# A nanobody against a Rhodobacterales DUF4174 protein

The target is a DUF4174 domain-containing protein from Rhodobacterales, and the sequence used may be just one domain of it.

Target sequence: MATYLISFRVANDRTYADRYASLVDTIKSEAENSTTWDETTSLIIIKSSKSTQTLATAIYLGSSVASSDTILVVNASNGTYATRGEVKYPSTLANLFDGNTLARSLFG

Starting nanobody: EVQLVESGGGLVQPGRSLTLSCAASGFTFRGNFAGWYRQAPGKQRELVAAIEGGKTDYADSVKGRFTISRDNAKNSIYLQMNSLRPEDTALYYCAAKQLRSGPPYWGQGTQVTVSS

Predicted complex (target, then binder):
């Protein structure tokens, strides 16, 4: 069981609202006891027993988000991260997580 | 209309193997995301395995025992399940999603029961 910070950016296009709603609903469905913290924009905090990589895959595959969107999943308990979708500066992100990086994202 | 049809579920003894299949119509697995989820009674649906291109991802509980694969010619994905355990008992769903955008699609599920 770990605490996850899930940060996201949904690209502003014709289907933005639907993809955003689907993403939020999917994250809520992953949350232990359906408990979320979401008082800031585009960041949701949940608990999950999934690994960092598997949680990121479940959110991406289970929601309507597109390859143009960005999802960052950070395991606050062990300092690992995973991304899905578009990441413009993956090496910069990896360097900022020095020593705590999982293998590069399966889908992004 | 997209249809995902799972097959290959059944009752098996612990330690045995089973292969699940998912055939798609109205959707092409090549170039898109696909995976297997499972749901046991009273539990949340969980990702078991996923495939996109040549890349795969597995739940920790099945790593080394389960293998996802895709056959583009048959427009199908498979889940080879080895060394089955009672805790693998669940309804297994095929899931698929277009790479660019779109909702996930789900099959109706195939039951796998592992019982001694």
């Amino acid at each position: 069981m770990a605490t996850y910070l899930i940060s996201f950016r949904v690209a502003n296009d014709r289907t933005y609202a639907d993809r955003y709603a689907s993403l939020v609903d999917t994250i809520k469905s992953e949350a232990e006891n359906s408990t979320t913290w979401d008082e800031t924009t585009s960041l949701i905090i949940i608990k999950s027993s999934k690994s960092t990589q598997t949680l990121a895959t479940a959110i991406y595959l289970g929601s309507s988000v597109a390859s143009s969107d960005t999802i960052l999943v950070v395991n606050a308990s062990n300092g690992t991260y995973a991304t899905r979708g578009e990441v413009k500066y993956p090496s910069t992100l990896a360097n900022l997580f020095d020593g705590n990086t999982l293998a590069r994202s399966l889908f992004g | 209309e997209v249809q995902l049809v799972e097959s290959g579920g059944g009752l098996v003894q612990p330690g045995r193997s089973l292969t699940l299949s998912c055939a798609a119509s109205g959707f092409t697995f090549r170039g898109n995301f696909a995976g297997w989820y499972r749901q046991a009674p009273g539990k949340q649906r969980e990702l078991v395995a996923a495939i996109e291109g040549g890349k795969t991802d597995y739940a920790d509980s099945v790593k080394g025992r389960f293998t996802i694969s895709r056959d583009n010619a048959k427009n199908s994905i498979y889940l080879q399940m080895n060394s089955l355990r009672p805790e693998d008992t669940a309804l297994y769903y095929c899931a698929a999603k277009q790479l660019r955008s779109g909702p996930p699609y789900w099959g109706q599920g195939t039951q796998v029961t592992v019982s001694s």

The site is a helical stretch from target Gln53 to Gly62, the following loop from Ser63 to Ser67, and Phe107 near the C-terminus. Numbering is sequential along each chain, with no antibody scheme applied. All structures and outcomes here are computed predictions, plausible but untested by experiment. Each candidate is built on the incumbent, the best design so far, and compared with it.

## CDR1 and CDR3 at the end of the helix

The Gly35Pro candidate looks, in the model, like a worse binder than the starting design. Gly35 in CDR1 grazes target Leu61, and with proline the nanobody cannot be placed reliably. Proline adds bulk and removes a backbone NH, either of which could disturb this spot.

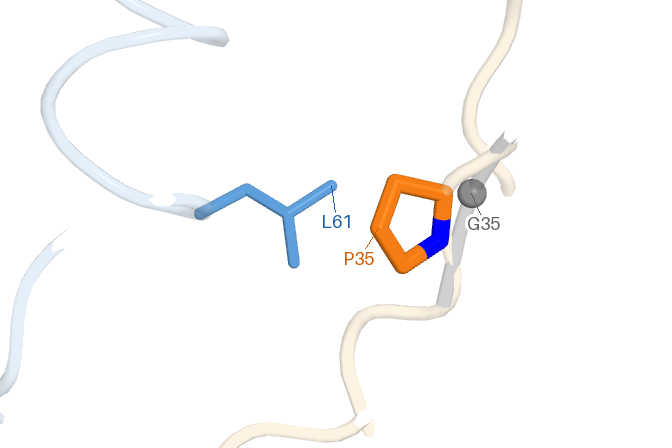
Gly35Pro laid onto the earlier pose near target Leu61, with the old residue gray, the new one orange and target residues blue. In every panel, a dashed line is a polar contact in that particular model; the description keeps to bonds found in a majority of the models.

Introducing Gly102Trp is predicted to lower binding. Gly102 in CDR3 brushes target Ser63 and Ser64, whereas the tryptophan candidate finds no convincing fit. There is probably too little room for an indole against that loop, and the starting design stays.

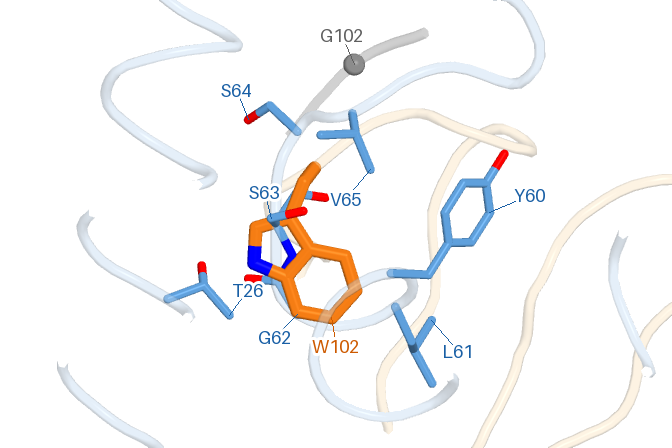
Gly102Trp laid onto the earlier pose, with target Thr26 and Tyr60 through Val65.

I'd call Ala34Phe a predicted winner, and it becomes the incumbent. Either residue only skims target Leu61, so the effect is probably indirect, perhaps a change in how CDR1 sits. Binder Asp57 now packs against target Thr54 and hydrogen-bonds to its backbone, while binder Lys97 settles against target Tyr60. In exchange, binder Tyr37, Gln44 and Arg100 lose hydrogen bonds to the target backbone at Ala58, Ser29 and Ser67, respectively.

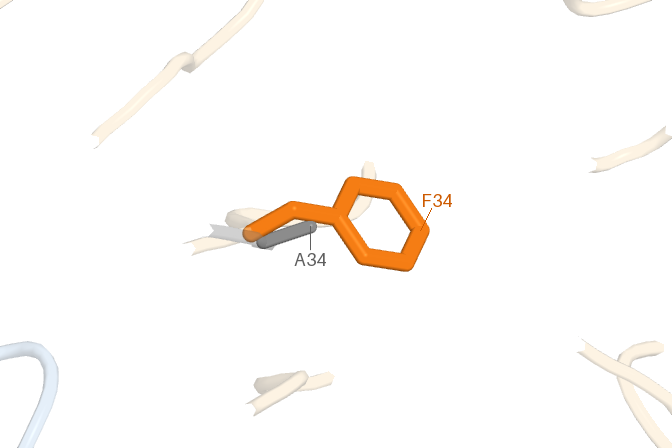
Ala34Phe, with no target residue close enough to draw.

Arg100His with Gly102Asn is a probable impairment. In the incumbent, Arg100 lightly touches target Ala66 and Ser67, and Gly102 does the same at target Ser64 and Val65. The double mutant has no dependable docking. Crowding at 102 would fit the tryptophan result, but I can't separate the two mutations.

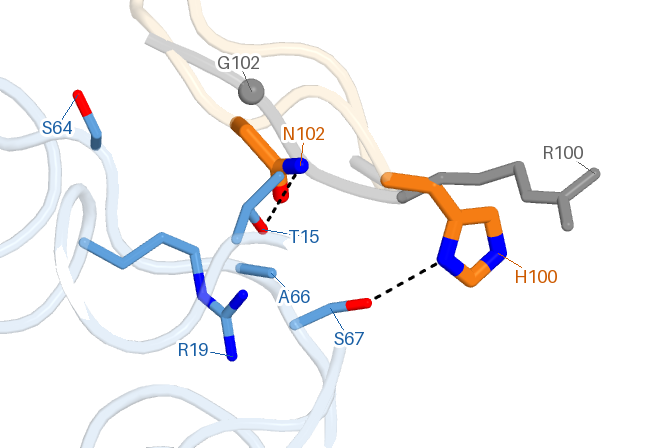
Arg100His and Gly102Asn, with target Thr15, Arg19, Ser64, Ala66 and Ser67.

## CDR1 and CDR2 along the helix and C-terminus

The Thr56Ile candidate is modelled as a worse binder than the incumbent. Thr56 in CDR2 just reaches target Gln53, and with isoleucine the placement becomes uncertain. The swap removes a hydroxyl, but so faint a contact doesn't explain the loss.

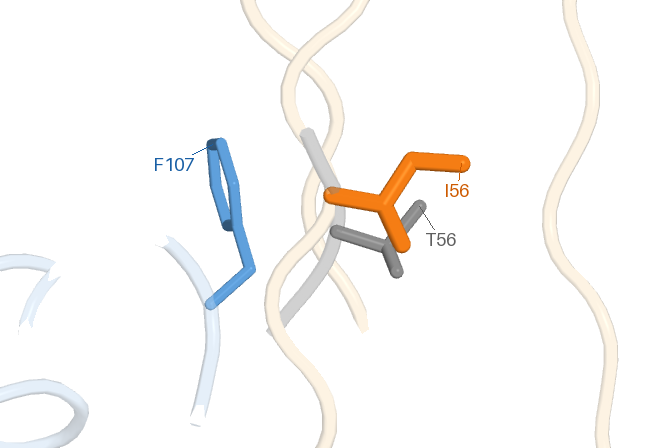
Thr56Ile, with target Phe107.

Introducing Phe33Met is expected to raise binding greatly, and it is carried forward. Phe33 in CDR1 rests on target Thr57, Tyr60 and Leu61. Methionine keeps Tyr60 and Leu61 and trades Thr57 for Phe107. My reading is that a flexible, nonpolar chain follows this hydrophobic patch better than a rigid ring does.

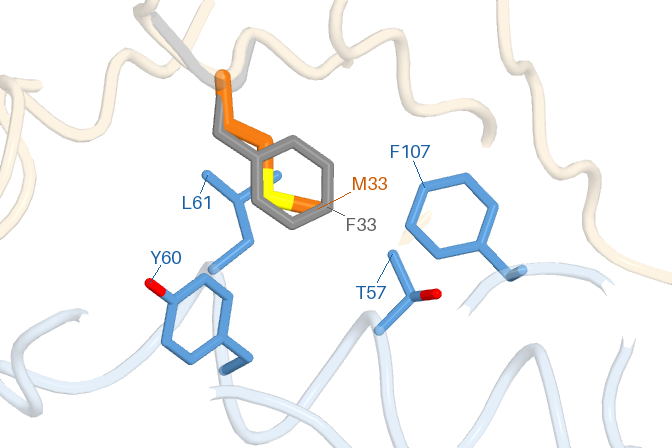
Phe33Met, with target Thr57, Tyr60, Leu61 and Phe107.

On the prediction, I'd call Gly35Tyr a heavy loser. Glycine's light contact with target Leu61 gives way to a complex with no trustworthy arrangement. Taken with proline, this suggests that the leucine needs the space glycine leaves open.

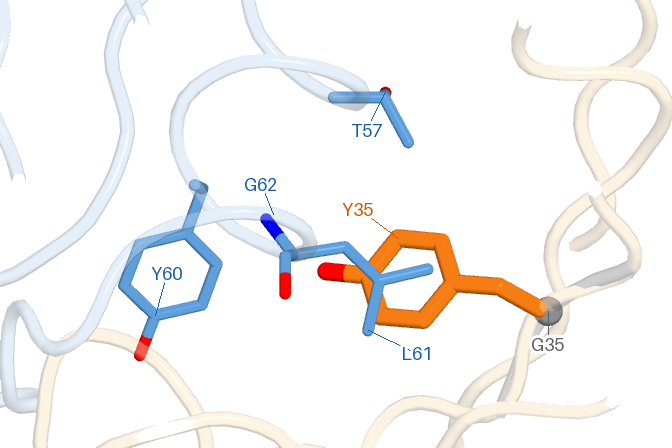
Gly35Tyr laid onto the earlier pose, with target Thr57, Tyr60, Leu61 and Gly62.

Thr28Ile is a probable wash and is not kept. Neither side chain at this CDR1 position engages the target consistently. A backbone hydrogen bond appears between binder Gly102 and target Ser64, without evident benefit.

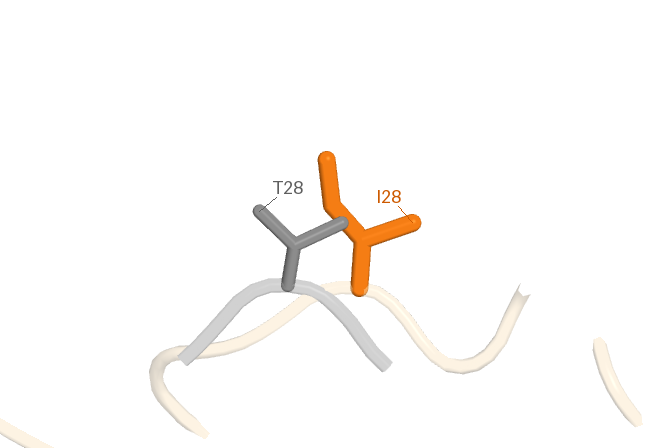
Thr28Ile, with no target residue near enough to show.

The candidate with Lys55Ser and Thr56Ile looks worse than the incumbent in the model. Lys55 lies against target Phe107, a contact serine gives up. Thr56 brushes target Gln53 and Phe107, while isoleucine reaches only Gln53. Since Thr56Ile is unfavorable alone, I can't assume the serine is to blame.

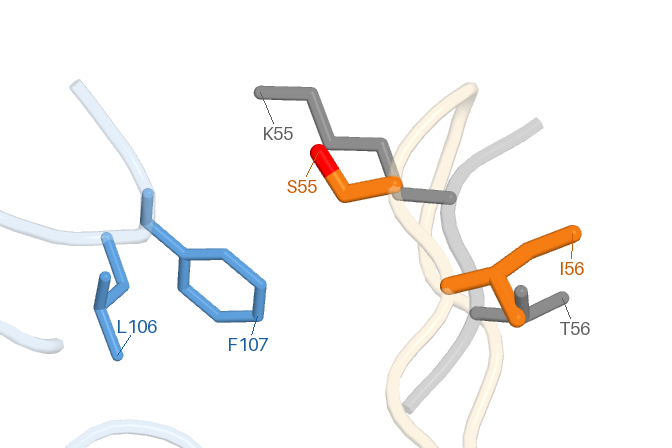
Lys55Ser and Thr56Ile, with target Leu106 and Phe107.

## The target loop and the CDR2 rim

Introducing Ser101Thr with Pro104Val is predicted to raise binding, and both join the incumbent. Ser101 has no lasting contact, whereas threonine grazes target Arg19, Ser64 and Ala66. Pro104 sits against target Gly62, and valine exchanges that for light touches on Leu61, Ser63 and Ser64. CDR3 may now follow the target loop more closely, though neither mutation can be credited alone.

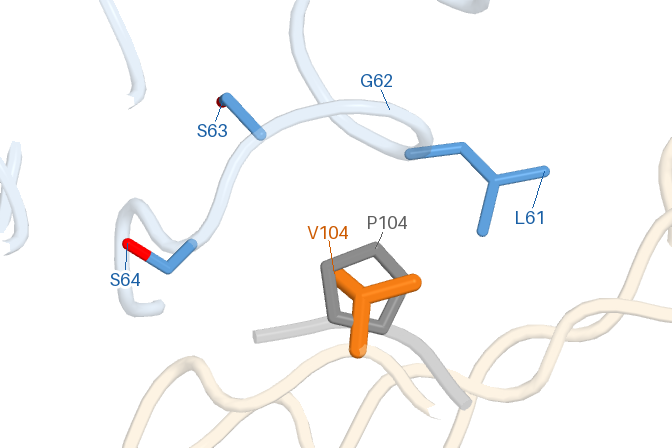
Pro104Val, with target Leu61, Gly62, Ser63 and Ser64.

I'd call Gly54Asp neutral for predicted binding, so glycine stays. Neither residue holds a contact with the target, which may be why the charge is tolerated. The backbone of binder Tyr58 gains a hydrogen bond to target Thr54, to no clear advantage.

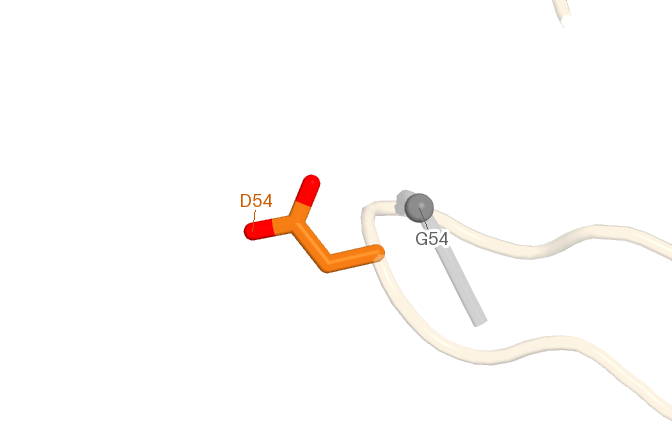
Gly54Asp, with no target residue within drawing range.

Thr101Arg is a probable impairment, and a large one. Arginine keeps threonine's glancing contacts with target Arg19 and Ala66 but loses Ser64. Binder Lys97 and Val104 gain packing against target Val65 and Ser63, respectively, which doesn't compensate. I suspect the cost comes from putting a long, positive side chain beside Arg19.

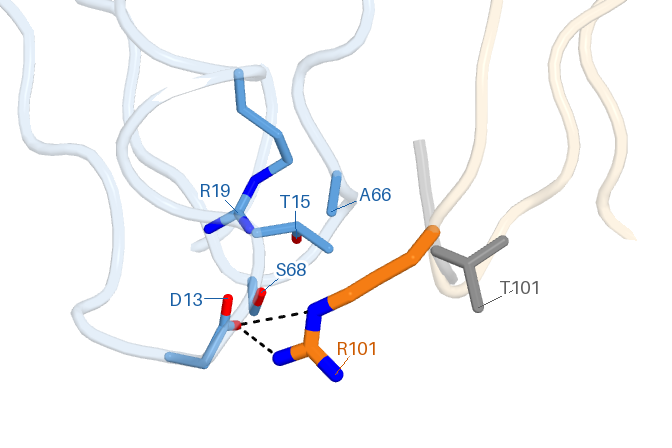
Thr101Arg, with target Asp13, Thr15, Arg19, Ala66 and Ser68.

The Lys55Ser candidate is modelled as a better binder than the incumbent and replaces it. By now Lys55 has no persistent target contact, and serine has none either, so the contacts leave the gain unexplained. This points to Thr56Ile as the liability in the earlier pair, although the background has changed since then.

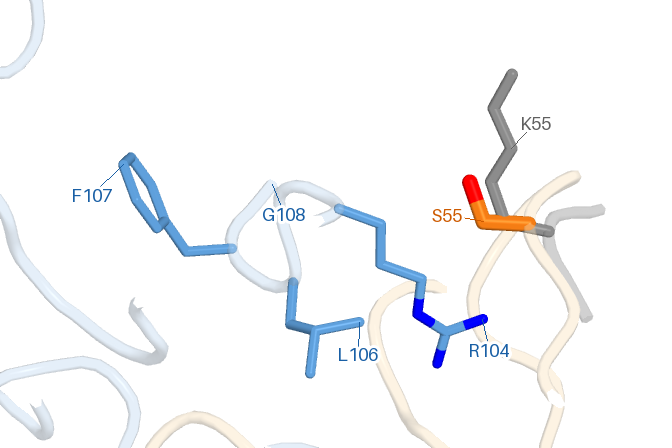
Lys55Ser, with target Arg104, Leu106, Phe107 and Gly108.

Introducing Gly102Ala is expected to lower binding sharply. Glycine skims the target from Ser63 through Ala66, while alanine reaches only Ser64, and binder Leu99 loses its packing against target Tyr60. If a single methyl costs this much, CDR3 probably needs either glycine's close approach or its backbone freedom.

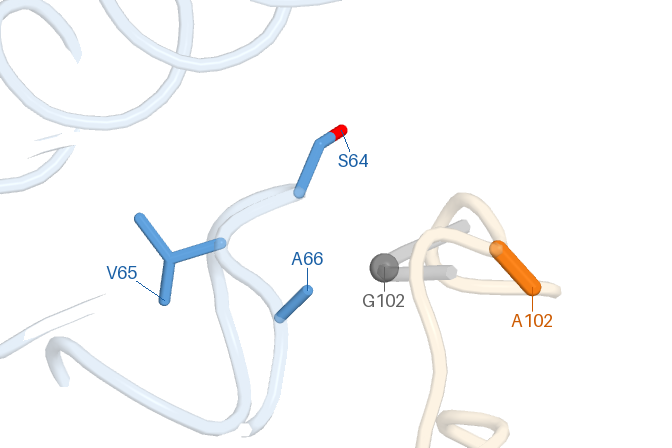
Gly102Ala, with target Ser64, Val65 and Ala66.

I'd call Gly102Glu a predicted loser by a wide margin. Where glycine runs lightly along target Ser63 to Ala66, glutamate leaves no well-defined complex. Uncharged replacements also fare poorly, so charge is unlikely to be the whole reason.

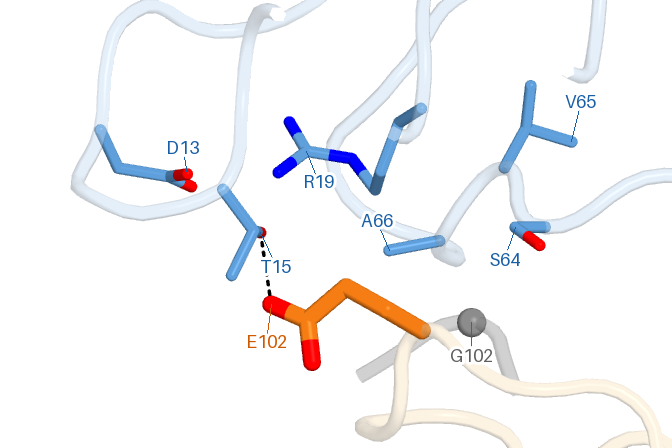
Gly102Glu, with target Asp13, Thr15, Arg19 and Ser64 through Ala66.

## The helix face and its surroundings

Ile51Glu is a probable wash, and the incumbent stands. Going from hydrophobic to charged is a big chemical step, but neither residue at this CDR2 position makes a stable contact with the target.

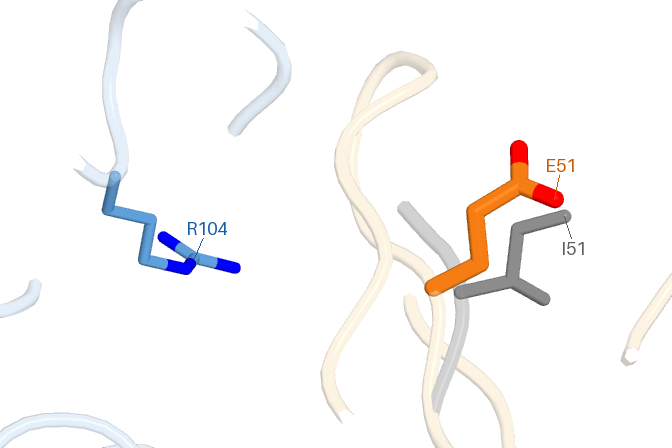
Ile51Glu, with target Arg104.

The candidate with Gly35Asp and Glu52Val looks far worse than the incumbent in the model. Gly35 and Glu52 lightly touch target Leu61 and Phe107, respectively. The mutant docks differently, with Asp35 in a salt bridge to target Lys50 and Val52 against target Thr54, Thr57 and Ala58. Those contacts sound attractive, but they come at the expense of the original arrangement. A carboxylate beside Leu61 could be the cause, though it is not tested alone.

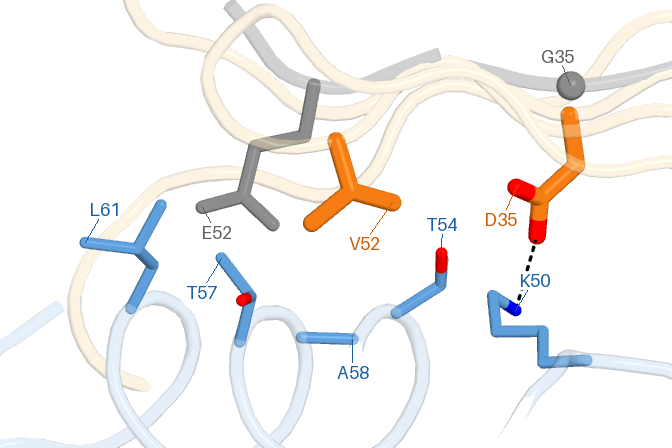
Gly35Asp and Glu52Val, with the old binder laid onto the new pose beside target Lys50, Thr54, Thr57, Ala58 and Leu61.

Introducing Met33Ile with Pro103Ala is predicted to lower binding. Met33 lies against target Tyr60 and Leu61, whereas isoleucine holds only Leu61. Alanine loses proline's faint contact with target Ser64, and binder Lys97 gains packing against target Val65. The shorter, branched isoleucine may fail to span the patch, but losing proline could also loosen CDR3.

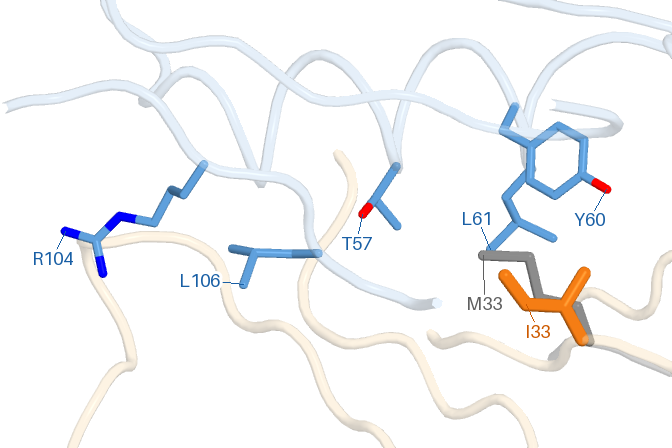
Met33Ile, with target Thr57, Tyr60, Leu61, Arg104 and Leu106.

## The whole interface

The best design carries Phe33Met, Ala34Phe, Lys55Ser, Ser101Thr and Pro104Val. It is predicted to bind far better than the starting nanobody, and its interface is modelled with confidence.

Final sequence: EVQLVESGGGLVQPGRSLTLSCAASGFTFRGNMFGWYRQAPGKQRELVAAIEGGSTDYADSVKGRFTISRDNAKNSIYLQMNSLRPEDTALYYCAAKQLRTGPVYWGQGTQVTVSS

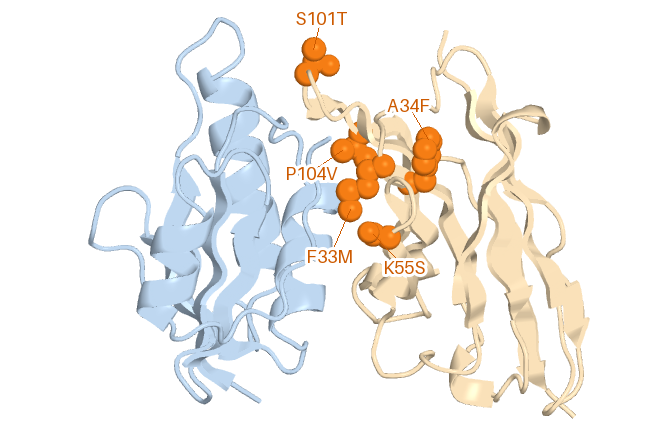
The final complex, with the target pale blue, the binder pale orange and side chains that differ from the start as orange spheres.

The predictions favor a binder that covers target Tyr60 and Leu61 and makes hydrogen bonds on either side. Flexible, hydrophobic Met33 contacts both residues. Binder Tyr37 lies against Leu61 and bonds to the target backbone at Gly62. Further along the helix, binder Leu47 supplies nonpolar contact with target Thr57 and Ala58, and binder Asp57 hydrogen-bonds to target Thr54 and Thr57.

In CDR3, Lys97 lays its long side chain against Tyr60 and Leu61 and bonds to the target backbone at Tyr60, Ser63 and Val65, a natural role for an amine at a helix's C-terminal end. Binder Leu99 also rests on Tyr60 and pairs its backbone with target Ser67. Of these main contact positions only 33 is varied, so the case for the others rests on the modelled structure.

Around that core, the predictions favor phenylalanine at binder position 34, serine at 55, and Thr101 together with Val104. They argue against isoleucine at 56 and against arginine at 101, next to target Arg19. Most consistently, they favor keeping glycine at 35 and 102, where the binder passes target Leu61 and the loop beyond it, since every candidate with a side chain at either position fares worse.